Substitutions in a minibinder against a cupin type-2 domain-containing protein

The target is a cupin type-2 domain-containing protein from Massarineae.

Target sequence: MSMVAQPIVLSARDIQNMPEEGFLDGSTGGNVTWKTLLSSSRTSSDTLTSGLARCAAKGGQLKCHRHAHAEIYHVVQGHGTVTIDGKQQEVGKGDVVFIPGNSEHGIRNDHQEEDLVWLYVFAADKFEDVVYRFSEDATKAKL

Starting binder sequence: ESIMKRIILKVAKENAGDPEKIKKKLVELLRSLHGRKAAELVDKIASAASMEEKEKYVDELMKAFPAYFKEQDEALQ

Modelled complex:
């Protein structure tokens, strides 16, 4: 039986109780964590993949990287600095960022006490389709 | 056959009997991979008792992340 996209509402309480996830090697991508909200591998959804990302105070970040899919950030808490194609801009609660596919980008929390939290949306059916290429990994293999 | 699959199995074979070392090397090799499913499968690859079982879990990992492994193989050609 094929999965068919269905209307979905996730309550704030359900989201609060979700476990956080990260990269296999957190030092590679920085110390960002997230909760996957919508992804066709886990929910009866398609076309869009979304989650809630968090960078802790005192230097939390998602290091500069790129991926083929375009992405939107919507900052829901805190304040930080986004970098897109080498240009930096401060962002805070309520701000929206559009990141074209393959644009190099990253985001860091410059705040000393408050977490930086943003909703992300990829134009992708599932999160597993998004391949991260971190800028510091320019050489391909460390075999 | 996937170049990346061969590399993963080589790491596992060269470090047979030492699951912690296998895990460390695989985490570094696959460091931009993400999510709980990837972490669970890497643990299974490292701890599986036989190379046959390890290869099964590598196949599962590749099936779960086909875009990742396609890009890695193309980069290694």
């Amino acid at each position: 039986m094929s999965m068919v996209a269905q209307p979905i509402v996730l309550s704030a309480r359900d989201i609060q109780n979700m476990p956080e996830e990260g990269f296999l090697d957190g030092s590679t991508g920085g110390n960002v964590t997230w909760k996957t909200l919508l992804s066709s591998s886990r929910t009866s959804s398609d076309t869009l993949t979304s989650g809630l990302a968090r960078c802790a105070a005192k230097g939390g970040q998602l290091k500069c990287h790129r991926h083929a899919h375009a992405e939107i950030y919507h900052v829901v808490q805190g304040h930080g600095t986004v970098t897109i194609d080498g240009k930096q801009q401060e962002v805070g609660k309520g701000d929206v960022v559009f990141i074209p596919g393959n644009s190099e980008h990253g985001i860091r929390n410059d705040h000393q006490e408050e977490d930086l939290v943003w909703l992300y949306v990829f134009a992708a059916d599932k999160f597993e389709d998004v391949v991260y290429r971190f800028s510091e990994d320019a050489t391909k293999a460390k075999l | 056959e996937s170049i990346m699959k061969r590399i993963i199995l080589k790491v596992a074979k060269e470090n047979a009997g030492d699951p912690e070392k296998i895990k460390k090397k695989l985490v570094e090799l696959l460091r931009s991979l993400h999510g709980r499913k990837a972490a669970e499968l890497v643990d299974k690859i490292a701890s599986a008792a036989s190379m046959e079982e390890k290869e099964k879990y590598v196949d599962e990992l590749m099936k779960a992340f086909p875009a990742y492994f396609k890009e890695q193989d193309e980069a290694l050609q």

All structures and outcomes here come from computation, and no affinity has been measured.

1. Together, R31E, S32T, V42R and Y68H likely make the binder much looser than the starting design. In the binder's loop, R31 forms salt bridges with target E136 and D137. E31 instead pairs with target K140 but sits near the acidic D25 and D137, where repulsion may count against it. T32 still rests on target F134, R42 remains peripheral, and H68 in helix 5 loses most of the tyrosine's packing on target V131. The starting design remains the baseline.

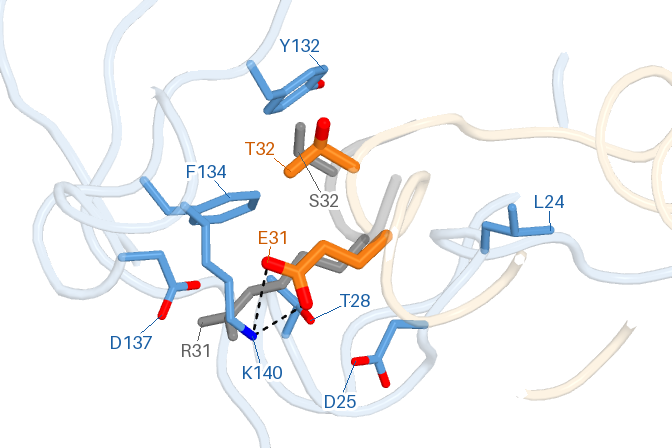
R31E and S32T near target D25, F134, D137 and K140, with old side chains gray, new ones orange and target residues blue. Only one of the repeated predictions is pictured each time, with dashes for its possible hydrogen bonds; the discussion ignores those that don't recur across predictions.

2. The variant with R31G, A67K and A75E is predicted to bind more strongly than the baseline. G31 gives up the arginine's salt bridges but forms backbone hydrogen bonds with target L24 and D25, perhaps because glycine lets the loop adopt a closer fit. In helix 5, K67 adds a salt bridge to its packing on target D129, while E75 only grazes target R133 and K140. The credit cannot be divided, and all three substitutions enter the baseline.

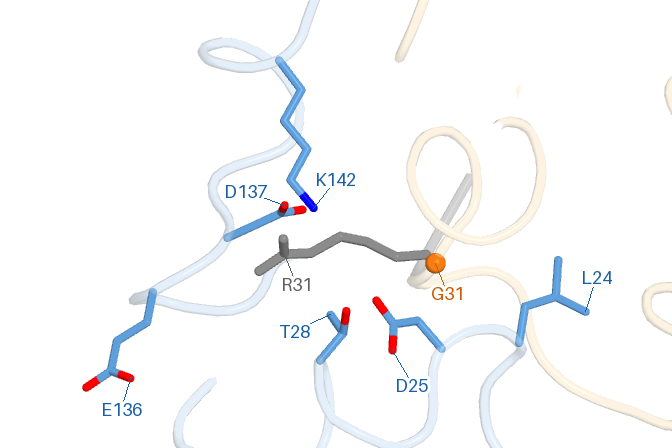
R31G near target L24, D25, T28, E136 and D137.

3. The binder's loop receives G31H and L33K, and the predicted outcome is a steep decline in binding. No reliable bound arrangement emerges. In the baseline both positions bond to the backbone of target L24, and L33 also packs against that leucine. Histidine may crowd the turn, and lysine brings charge to a hydrophobic contact. Neither is kept.

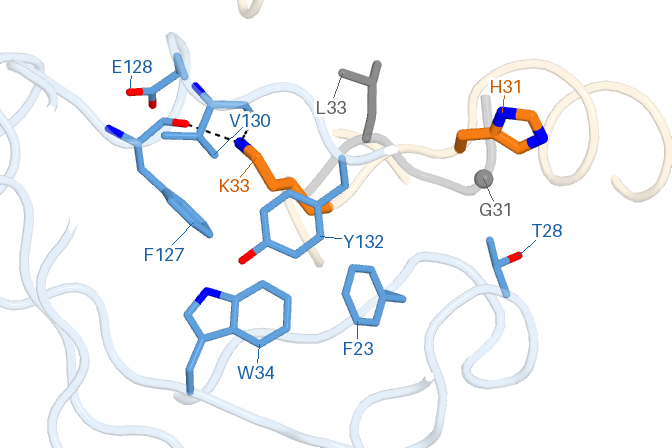
L33K and G31H with target F23, W34, F127 and Y132.

4. With V27L, S32M, H34W and A64R, the modelled interaction suffers. Binder H34 sits among target F23, W34, F127 and Y132 and hydrogen-bonds to the backbone of V130. Tryptophan keeps much of the aromatic packing but loses that bond and the Y132 contact, suggesting that the site needs more than bulk. Binder R64 also brings a like charge near target R42. L27 packs on target L24 where valine met D25, and M32 stays on target F134. The baseline is unchanged.

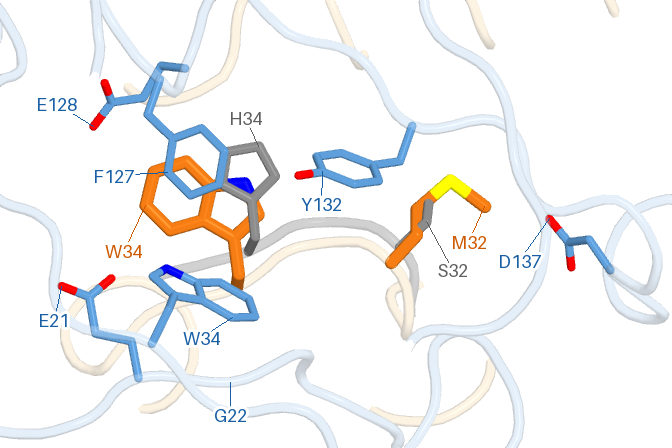
H34W and S32M with target W34, F127, E128 and Y132.

5. I7H, S32A and F65P likely leave the binder far looser than the baseline. The complex cannot be modelled with confidence. The substitutions remove the hydroxyl of S32, which lies against target F134, and the ring of F65, which lies against target E128; proline also constrains the backbone. I7 has no persistent target contact, though a polar replacement could disturb helix 1. The variant is discarded.

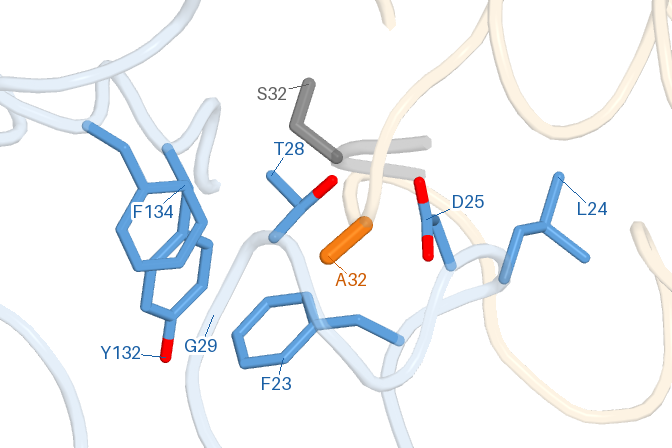
S32A, laid onto the earlier design's pose, near target L24, D25, Y132 and F134.

6. The variant carrying L33F, K37R, A39R and P66S is expected to bind more strongly than the baseline. F33 preserves both the packing and the backbone bond with target L24. In helix 3, where A39 scarcely reached L24, R39 packs against it and hydrogen-bonds to the backbones of target F23 and L24. R37 and S66 make no lasting target contact. Binder H34 and Y68 also gain bonds to the backbones of target F127 and Y132, respectively. The added bonding plausibly explains the gain, and all four substitutions are carried forward.

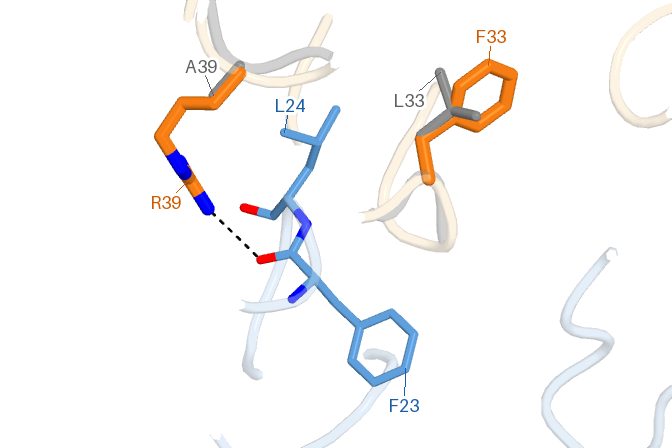
L33F and A39R beside target F23 and L24.

7. The next substitutions are F65W, Y68E and Q72E, and predicted binding falls sharply. The variant has no dependable placement on the target. Glutamate is a poor stand-in for Y68, which packs on target V131 and bonds to the backbone of Y132, and it adds negative charge near target E128 and D129. W65 enlarges the ring that meets E128, while Q72 was only marginally in contact with target K140. The baseline stands.

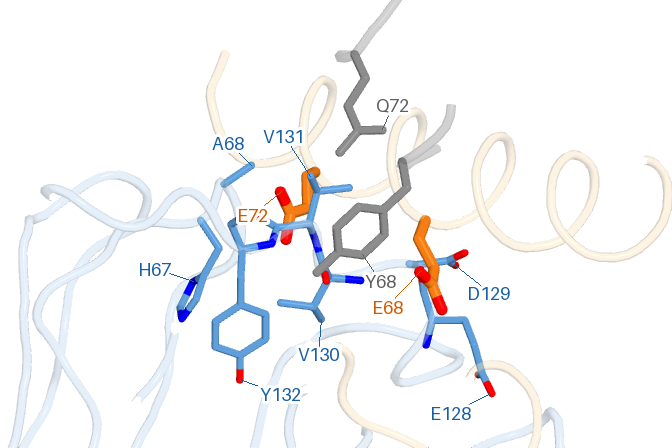
Y68E and Q72E, laid onto the earlier design's pose, near target E128, D129, V131 and Y132.

8. Under L30T and R36H, the predicted interaction suffers greatly. H36 retains the arginine's contacts with target P19 and E21 and adds a bond to the backbone of E20. T30 loses only a faint contact with target L24. Nearby, however, binder G31 loses its backbone bonds to target L24 and D25, and R39 its bond to L24. The substitutions may shift the loop, at a cost that new packing by binder V27 and S32 does not repay. Both are dropped.

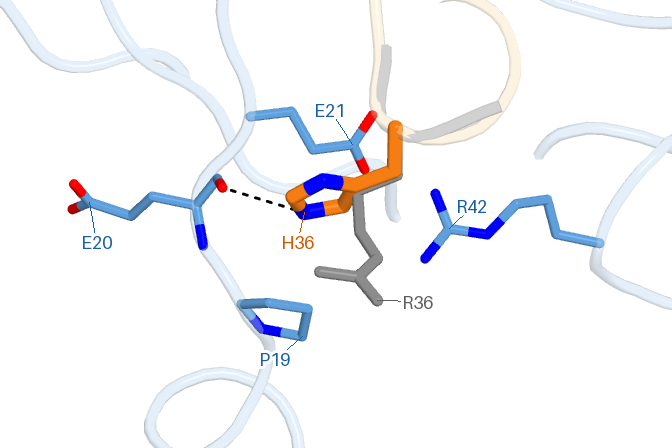
R36H with target P19, E20, E21 and R42.

9. H34R and Y68F likely make the binder much looser than the baseline. No convincing complex is obtained. Arginine puts a long, charged side chain into the target's aromatic pocket, where histidine bonds to the backbones of F127 and V130. Phenylalanine keeps the ring at binder position 68 but lacks the hydroxyl that probably bonds to target Y132. Either loss could be responsible, and the baseline is retained.

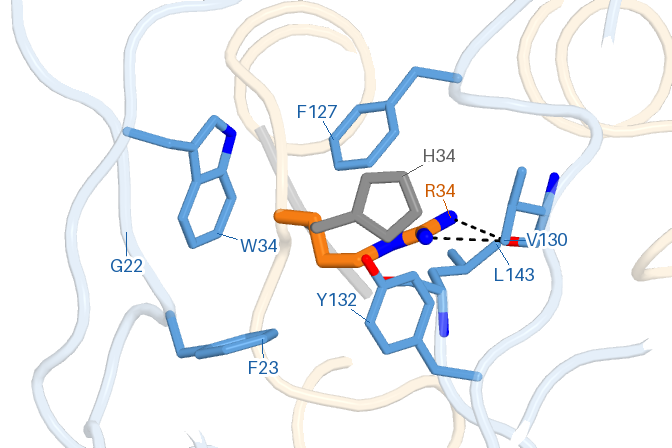
H34R among target F23, W34, F127, V130 and Y132.

10. The variant with E28S, A38I and F65L is computed to bind far less strongly than the baseline. Its position on the target is uncertain. Binder E28 hardly reaches target D25 and T139, so its replacement removes little direct contact. A38 already packs on target L24 and may have no room for a branched side chain, while L65 removes the flat ring against target E128. None is adopted.

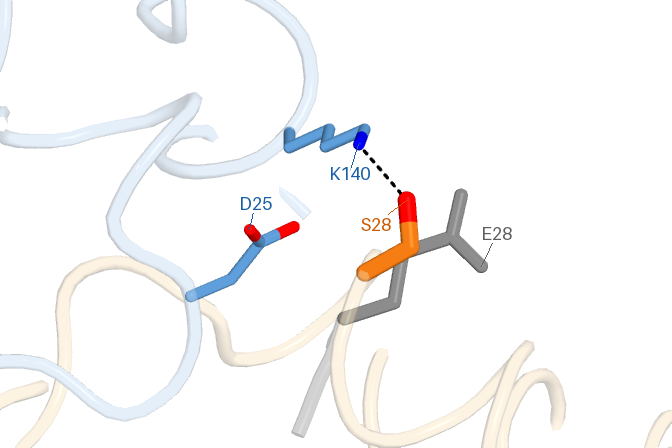
E28S near target D25 and K140.

11. The binder is given F33L, Y68Q and E75K, and the modelled result is a large decline in binding. L33 keeps the contacts with target L24, as it did in earlier baselines. Q68 still packs on target V131 but loses the bond to Y132. E75, which in this baseline forms salt bridges with target R133 and K140, becomes a lysine with no stable contact. Binder H34 also loses its bond to target F127. The helix 5 substitutions seem the likelier cause, and the baseline stays.

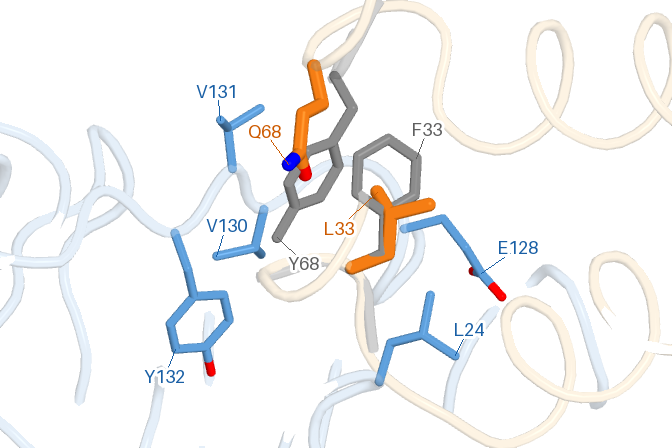
F33L and Y68Q with target L24, V131 and Y132.

12. With M4P, R36K, E71V and L76M, the expected interaction suffers badly. No trustworthy binding mode is found. Valine cannot reproduce the salt bridge from E71 to target R133, and proline may disrupt helix 1, although M4 has no regular target contact. The other substitutions are milder, altering R36 against target P19 and E21, and L76 against target L143. The variant is set aside.

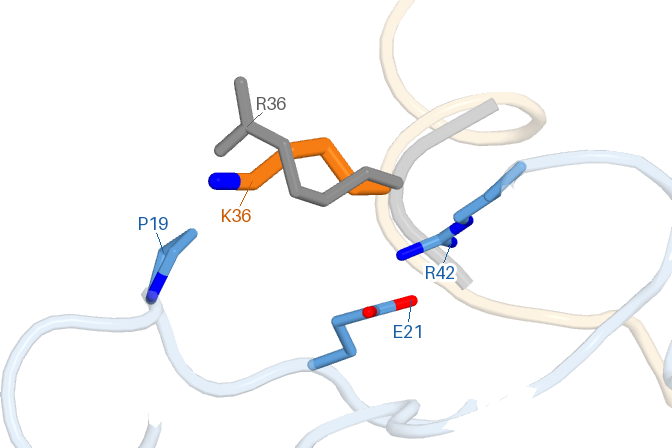
R36K, laid onto the earlier design's pose, near target P19, E21 and R42.

13. V27L and E28K, both in helix 2, likely make the binder tighter than the baseline. K28 forms a salt bridge with target D25, replacing a like-charged glutamate that only brushed it. L27 moves the packing at its position from D25 to target L24, a better match for a hydrophobic side chain. These gains appear to outweigh the loss of the bond from binder R39 to L24, though neither is tested alone. The pair joins the baseline.

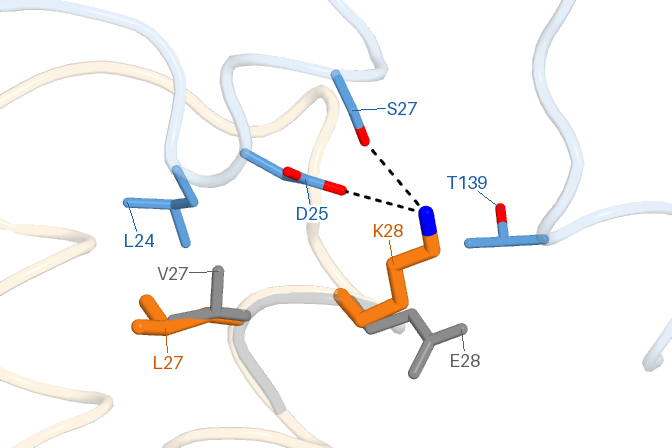
E28K and V27L with target L24, D25, S27 and T139.

14. The variant with F65E, K67L and Y68I is predicted to bind much less strongly than the baseline. The modelling does not settle on a complex. E65 would face the like charge of target E128, L67 cannot form the salt bridge with target D129, and I68 has no polar group to offer the backbone of target Y132. Each could contribute, and none is kept.

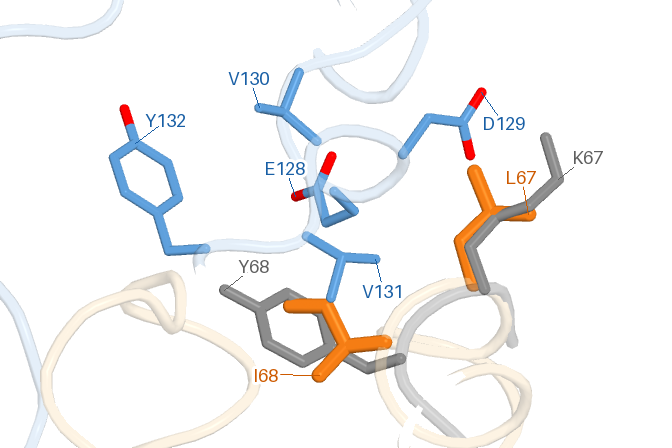
Y68I and K67L, laid onto the earlier design's pose, near target D129, V131 and Y132.

15. The substitutions L30F, F65Y, K67H and L76K bring a large predicted decline in binding. The bound structure is again uncertain. Histidine, shorter than lysine and mostly neutral, is a doubtful partner for target D129, and Y65 adds a hydroxyl beside target E128. L30 and L76 only skim target L24 and L143, so their contacts explain little. The baseline is unchanged.

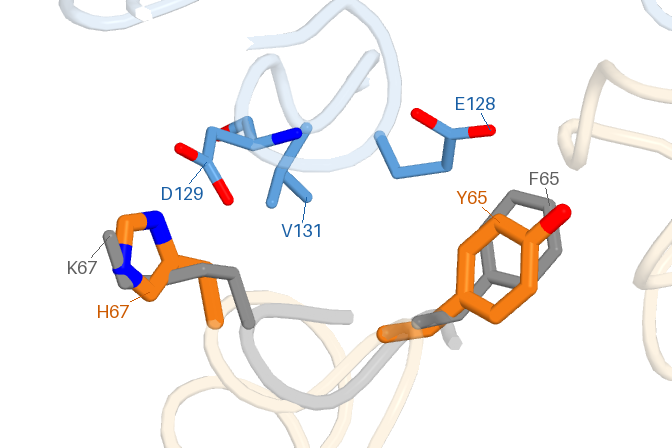
K67H and F65Y with target E128, D129 and V131.

16. With A38N and F65L, the computed interaction suffers severely. No credible placement results. Asparagine puts a larger, polar group where A38 packs on target L24, and leucine again replaces the ring against target E128. As in variant 10, both positions change together, so their effects cannot be separated. Both substitutions are discarded.

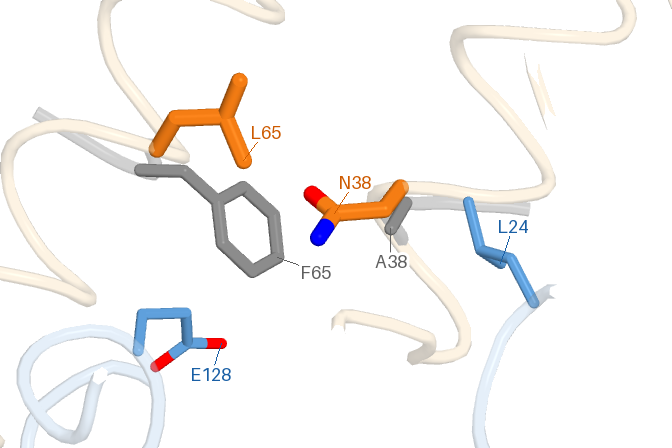
F65L and A38N, laid onto the earlier design's pose, near target L24 and E128.

The best design is variant 13, which also carries the substitutions of variants 2 and 6. It is predicted to bind far better than the starting design, and its interface is modelled with confidence.

Final binder sequence: ESIMKRIILKVAKENAGDPEKIKKKLLKLLGSFHGRRARELVDKIASAASMEEKEKYVDELMKAFSKYFKEQDEELQ

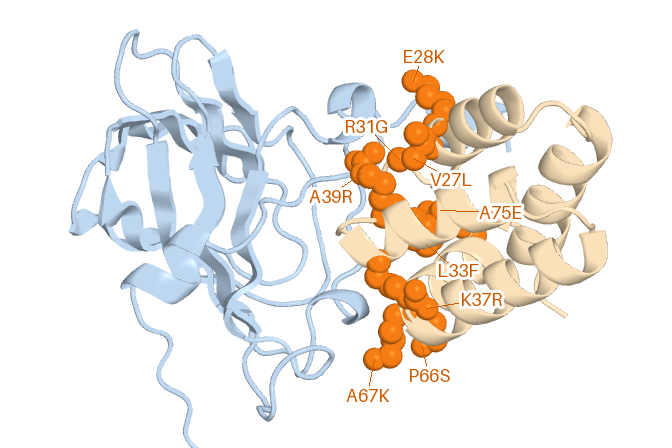
The final complex, with the target pale blue, the binder pale orange and side chains that differ from the start shown as orange spheres.

The predictions favor a binder whose loop at positions 31 to 35 bonds to the backbone of target G22, L24 and D25. Glycine suits position 31, and histidine at 34 combines aromatic packing with bonds to the backbones of target F127 and V130. Around target L24, they favor hydrophobic L27 and F33, a small A38, and R39, which also bonds to the backbone of target F23. Binder S32 and R36 flank this region, against target F134 and P19.

Along target residues 128 to 132, the favored binder residues are F65 and Y68; every variant replacing either is predicted to bind much worse. The preferred charges are complementary, with binder K28 facing target D25, K67 facing D129, and E75 facing R133 and K140, while E71 packs on target V131. The predictions argue against acidic residues beside the target's acidic loops, larger residues at binder positions 31, 34 and 38, and proline at 4 or 65. Because every variant combines substitutions, these preferences remain inferences.